Side-chain swaps in a minibinder against a Bacilli serine protease

The target is a serine protease from Bacilli.

Target sequence: MSNYEIKDKGINKDSEATSAVSTISYEIENALINKTSARDINKQLETLQGNNKFPSNLQFIDAFYGPKTSSSGAAFLDNNTGKVIVGFAGTKW

Starting binder: MVKLKDFGLELKDDDSLKELAKKVLKMVRENFPKVREYLEKNGKKLNFIYKFKSGRIVPILIID

Predicted complex (target, then binder):
């Protein structure tokens, strides 16, 4: 349903939360660049969780893309720890 | 030395964890150059705590 399909990039259900957020944040940035809505991003992440390709304790909350600065952020709740985790993705090379 | 107050983060006592997460994300969006600078200076990781008036303490992690 979107222009971009978020890839698991080797993440699985047992991945450590910080590593998973850091990695998936770049895929979320790609999705945002390709006009994928936050709702569709959440649906794709839920699908990855259902396929054991993303930790089920990480709840996606929202994301933004700043095209002027080529940067993005994605916010998660870690339901196992009660921690707020925000992945900051700078557009890379 | 960097505190969440320095970025103007404001929450109500009855705000949820979801609202906290959204407001932290808004803070990052609105203060992007400074957040990037602090991430680079602090090994690509910023740790904060937010304490609700109820006494609830929530760890906040911003990572690159």
């Amino acid at each position: 349903m979107s222009n971009y399909e978020i890839k698991d990039k080797g993440i699985n259900k047992d991945s450590e939360a910080t590593s998973a957020v850091s990695t998936i944040s770049y895929e979320i940035e790609n999705a945002l660049i390709n006009k994928t809505s936050a709702r569709d991003i959440n649906k794709q992440l839920e699908t990855l969780q259902g396929n054991n390709k993303f930790p089920s304790n990480l709840q996606f909350i929202d994301a933004f893309y700043g095209p002027k600065t080529s940067s993005s952020g994605a916010a998660f709740l870690d339901n196992n720890t009660g921690k707020v985790i925000v992945g900051f993705a700078g557009t890379k090379w | 030395m960097v505190k969440l107050k320095d970025f103007g983060l404001e929450l109500k006592d009855d705000d949820s964890l979801k609202e906290l997460a959204k407001k932290v994300l808004k803070m990052v969006r609105e203060n992007f150059p400074k957040v990037r600078e602090y991430l680079e200076k602090n090994g690509k990781k910023l740790n904060f705590i937010y304490k609700f008036k109820s006494g609830r303490i929530v760890p906040i992690l911003i990572i690159d």

All structures and binding outcomes here are computer predictions, not measurements.

Q: Binder L25, in the helix, rests against target D62, A63, F64, G73, A74 and A75. What does L25Y do?

A: Predicted affinity is far lower, and the starting design remains the parent, the best design so far. The candidate has no reliable pose, probably because this pocket cannot fit a large ring with a polar tip.

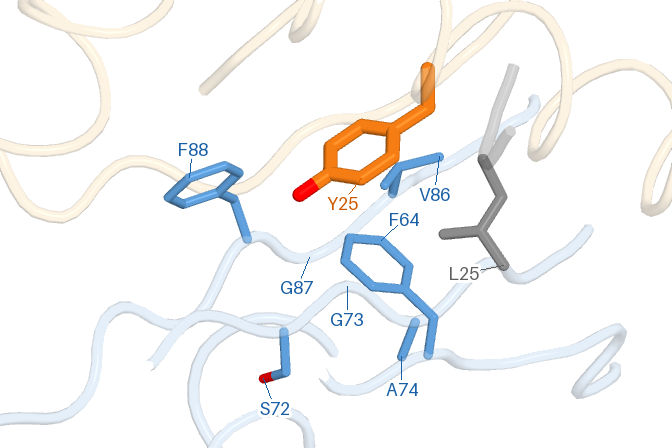
L25Y laid onto the parent's pose near target F64, G73 and A74, with the old side chain gray, the new one orange and target residues blue. The close-ups each come from a single predicted structure, whose polar contacts are dashed; the discussion ignores those that don't recur across predictions.

Q: Binder K18 lies against target I61. What happens with K18A?

A: Predicted binding is about the same, and the parent stays. Alanine only grazes target I61 and L77, which suggests that the lysine's contact contributes little.

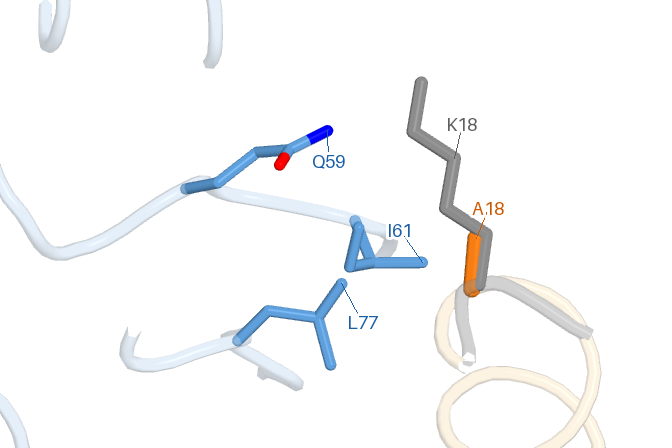
K18A beside target Q59, I61 and L77.

Q: Binder I63, in the second strand, touches target T18, V21, S22 and I85 and pairs through its backbone with target V86 and F88. How does I63F fare?

A: It ties in silico and is not kept. The ring adds contact with target V86 and G87, but losses elsewhere, including that of binder R36 with target F88, may cancel the gain.

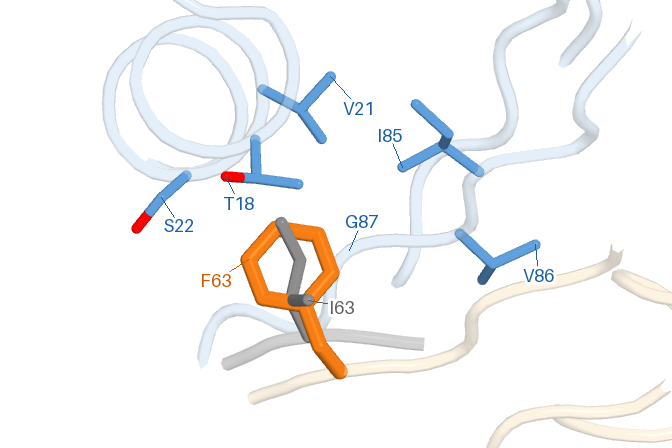
I63F among target T18, V21, S22, I85, V86 and G87.

Q: The binder's last residue, D64, hydrogen-bonds to target Y26 and, through its backbone, to target S22. What follows from D64A?

A: The swap is predicted to improve binding, and this candidate becomes the parent. The bond to target S22 survives and the one to Y26 goes, while binder A64, E40 and K44 all meet target W93. Removing a charged side chain may let the tryptophan settle against the binder.

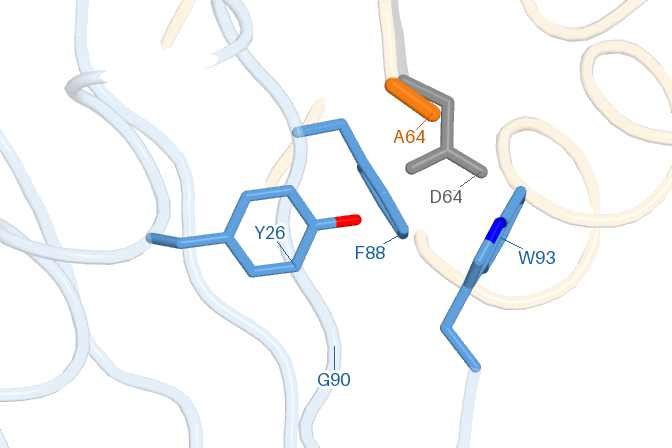
D64A with target Y26, F88, G90 and W93.

Q: What if L25K replaces the binder leucine seated on target D62 to F64 and G73 to A75?

A: The calculation strongly disfavors it, so leucine stays. No dependable pose emerges. Burying a charge is probably too costly, even with target D62 nearby.

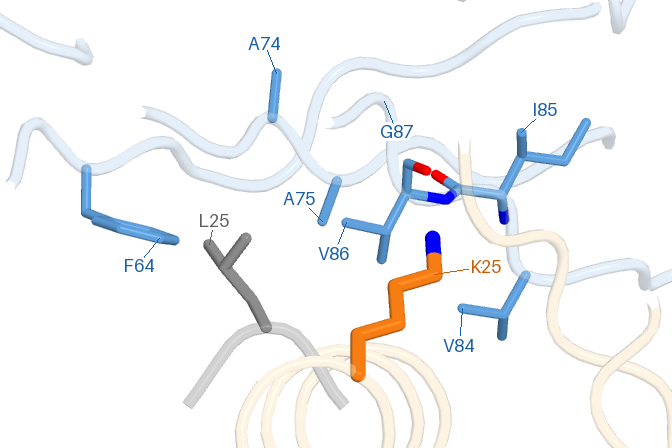
L25K laid onto the parent's pose near target F64, A74, A75 and V86.

Q: Binder R29, a helical turn further on, leans on target F64. What is the effect of R29M?

A: The candidate is predicted to bind far worse and is dropped. The binder takes a different pose, in which methionine has no lasting contact with the target. An extra hydrophobic side chain here may encourage that shift, though the contacts do not establish why.

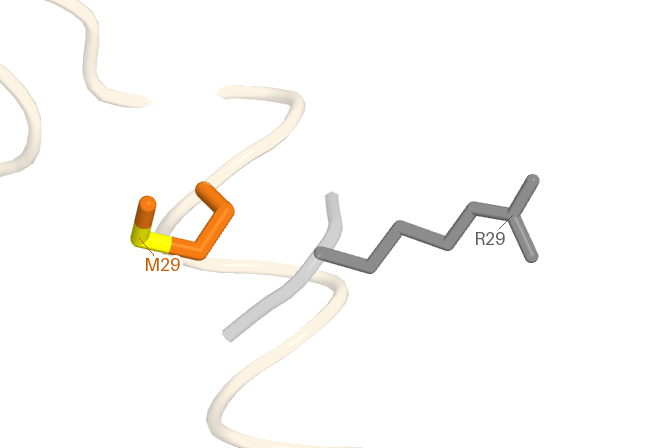
R29M, with the old binder laid onto the new pose.

Q: Binder L61 touches target T18, K83 and I85, and its backbone pairs with target V84 and V86. How does L61F compare?

A: It underperforms in silico, leaving the parent in place. The strand pairing and other contacts persist, but the one with target T18 is lost. A rigid ring may be less able than leucine to fit against that helix.

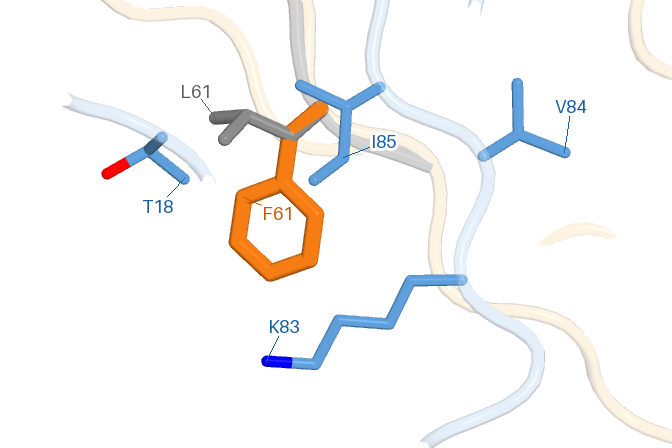
L61F near target T18, K83, V84 and I85.

Q: Binder P59 sits against target K83 and shares a backbone hydrogen bond with target V84. What does P59R change?

A: Predicted affinity hardly moves, and proline is retained. Arginine keeps both interactions, although binder K44 leaves target W93. The backbone seems to matter more here than the side chain.

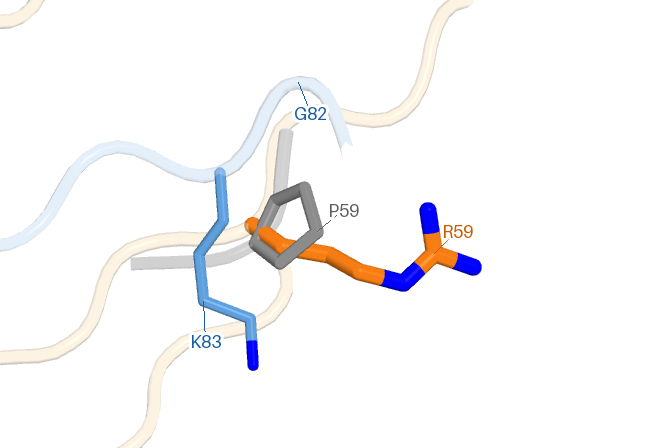
P59R beside target G82 and K83.

Q: Binder R36, in the helix, contacts target F88 and W93 and hydrogen-bonds to the backbone of target K92. What comes of R36I?

A: This swap is predicted to impair binding severely and is discarded. The binder can no longer be placed with confidence. A likely reason is that isoleucine has neither arginine's reach nor its side-chain hydrogen-bond donors.

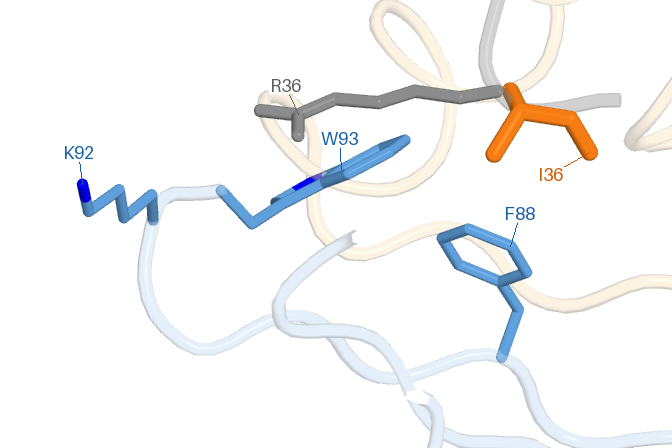
R36I laid onto the parent's pose near target F88, K92 and W93.

Q: Binder F32, also in the helix, covers target T69, S71 and F88. How does F32A do?

A: Predicted affinity is higher, making this the new parent. Alanine still touches target T69 and F88. Binder P33 now reaches target T69, and binder R36 gains hydrogen bonds to the backbone of target T69 and S70. Removing the ring plausibly gives the arginine access to them.

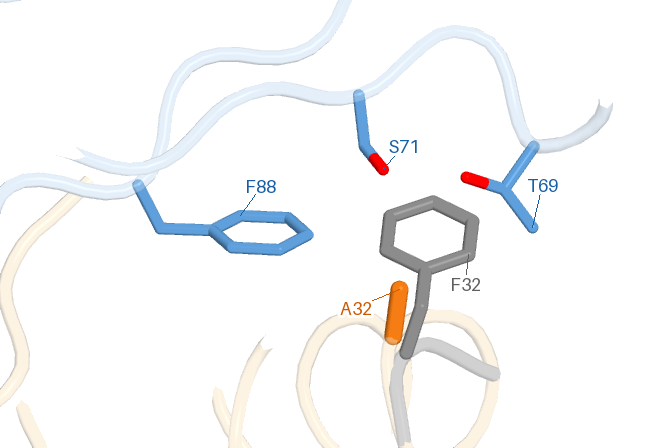
F32A with target T69, S71 and F88.

Q: Binder L20 has no steady partner, P33 touches target T69, loop residue K44 touches target W93, and I63 touches target T18 while pairing with the target strand. What do L20I, P33D, K44G and I63T do together?

A: The combination outperforms the parent in silico, and all four swaps carry forward. Binder T63 keeps the old contacts and adds a hydrogen bond to target S22, while I20, D33 and G44 only brush target V84, T69 and W93, respectively. Binder L17 also gains target G82, and binder K45 gains target T18. The threonine's hydroxyl may help, but no single swap can be credited.

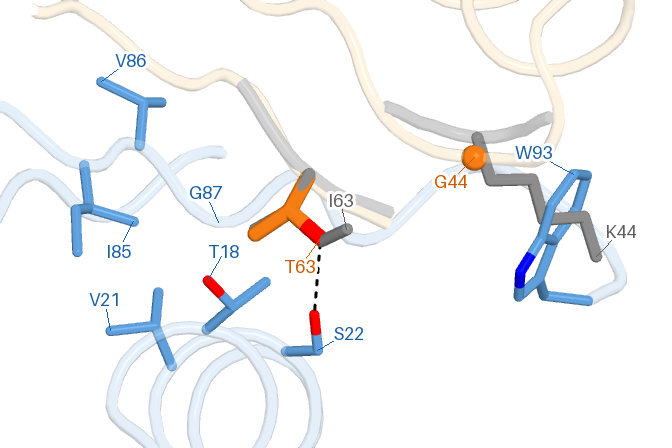
I63T and K44G with target T18, S22, V86 and W93.

Q: What happens when L61K replaces the binder leucine lying against target T18, K83 and I85?

A: The calculation has no clear preference, so the parent stands. Lysine preserves the strand pairing and both touches and hydrogen-bonds to target T18. That gain may be offset by the like charge of target K83 and the loss of binder T63's bond to target S22.

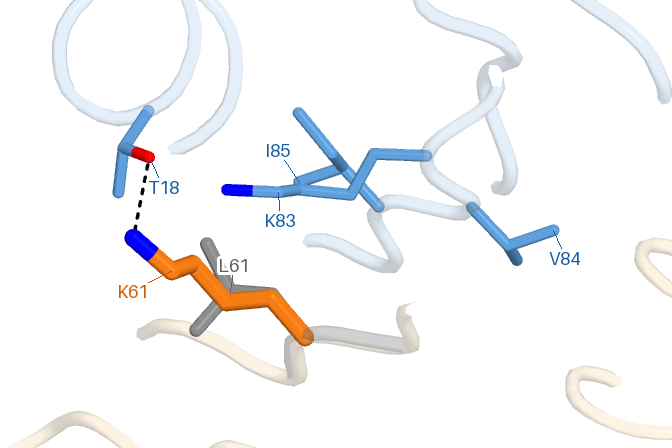
L61K near target T18, K83, V84 and I85.

Q: Binder K22 contacts target I61, V28 contacts target F64 and F88, K45 contacts target T18, and V58 skims target G82 and V84. What is the result of K22Y, V28R, K45G and V58I?

A: Predicted affinity is much lower, and none is kept. Binder Y22 and G45 lack stable contacts, R28 retains only target F88, and I58 grazes target V84. Binder A21 and V24 also lose target V84. A charge beside the target's aromatic rings is a plausible cause, but the swaps are not separated.

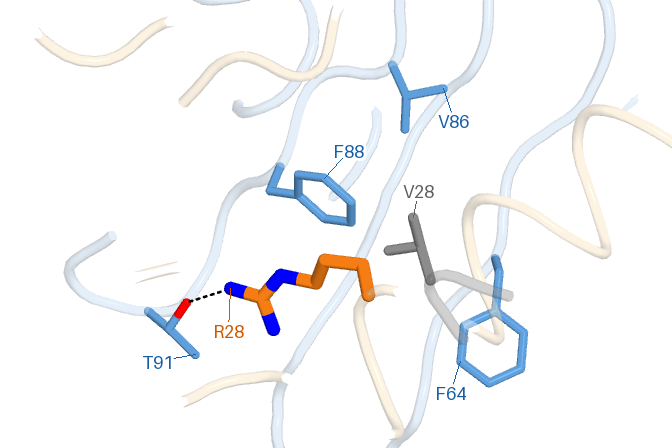
V28R among target F64, V86, F88 and T91.

Q: Binder A32 meets target T69 and F88, and L61 meets target T18, K83 and I85. Binder E40 lightly touches target T91 and W93, as V58 does target G82 and V84. How do A32N, E40W, V58L and L61F fare?

A: This candidate is predicted to bind worse and is set aside. Binder N32 adds a hydrogen bond to target S71, but R36 loses its bond to target S70, and binder W40 and L58 make only faint contact. Binder F61 again loses target T18 and may contribute, since it is also disfavored alone.

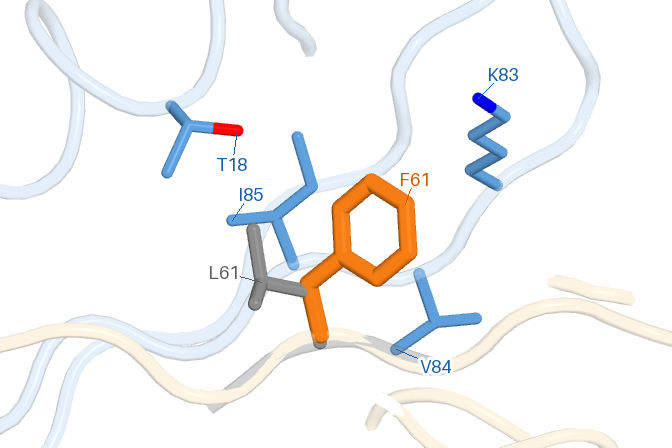
L61F with target T18, K83, V84 and I85.

Q: Binder R29 rests on target F64. What does reversing its charge with R29E do?

A: Predicted binding is essentially unchanged, and arginine stays. Glutamate still lies against target F64, so positive charge appears unnecessary. Taken with R29M, this suggests that a long side chain with a polar end suits the position.

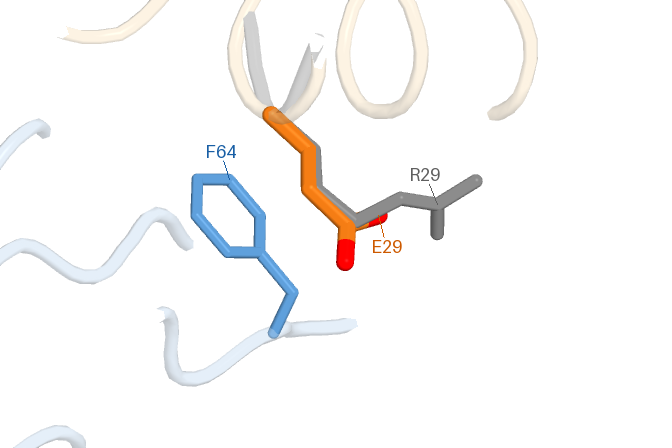
R29E beside target F64.

Q: Binder T63 touches target T18, hydrogen-bonds to target S22 and pairs with target V86 and F88. What about T63F?

A: It is disfavored by the calculation, so threonine remains. The ring spreads over target V21, S22, I85, V86 and G87, but the hydrogen bond to S22 disappears and binder V24 loses target V84 and V86. Since phenylalanine ties with isoleucine in the earlier parent, a small polar group seems more useful here than hydrophobic bulk.

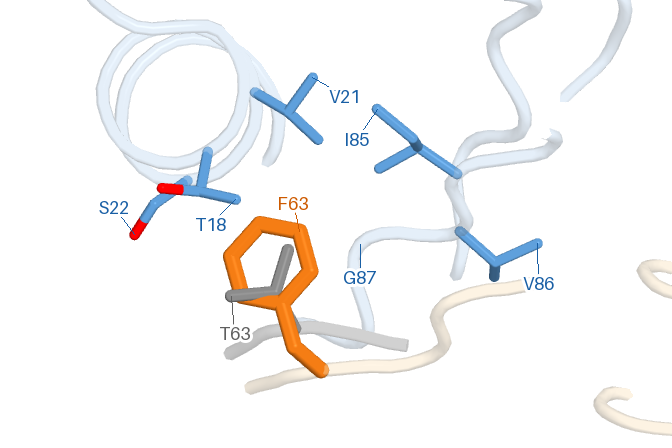
T63F among target T18, V21, S22, I85, V86 and G87.

The best design overall carries L20I, F32A, P33D, K44G, I63T and D64A. It is predicted to bind far better than the start, with a confidently modelled interface.

Final binder: MVKLKDFGLELKDDDSLKEIAKKVLKMVRENADKVREYLEKNGGKLNFIYKFKSGRIVPILITA

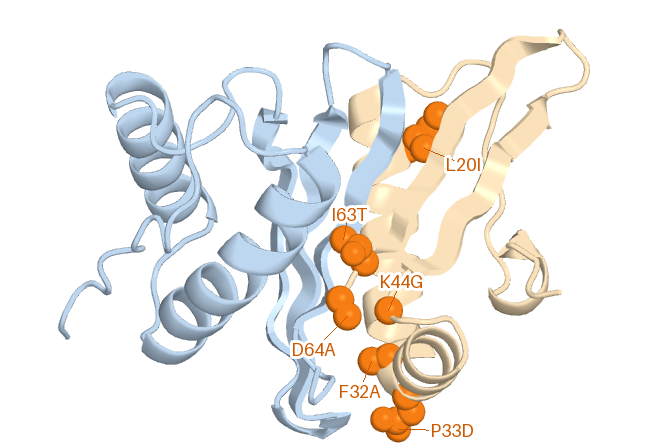
The final complex, with the target pale blue, the binder pale orange and side chains that differ from the start as orange spheres.

The predictions favor a binder that lays a helix across the target's hydrophobic sheet and pairs a strand with its edge. On the binder helix, they favor leucine at 25, nonpolar residues at 21, 24, 28, 35 and 39, a small side chain at 32, and arginine at 36 to reach the target backbone. Position 29 accepts either charge against target F64.

On the binder strand, positions 59, 61 and 63 supply backbone hydrogen bonds to target V84, V86 and F88. The predictions favor a non-aromatic side chain at 61 that reaches target T18, threonine at 63 for target S22, and alanine at 64 beside target W93. They argue against tyrosine or lysine at 25, methionine at 29, isoleucine at 36, and phenylalanine at 32, 61 or 63.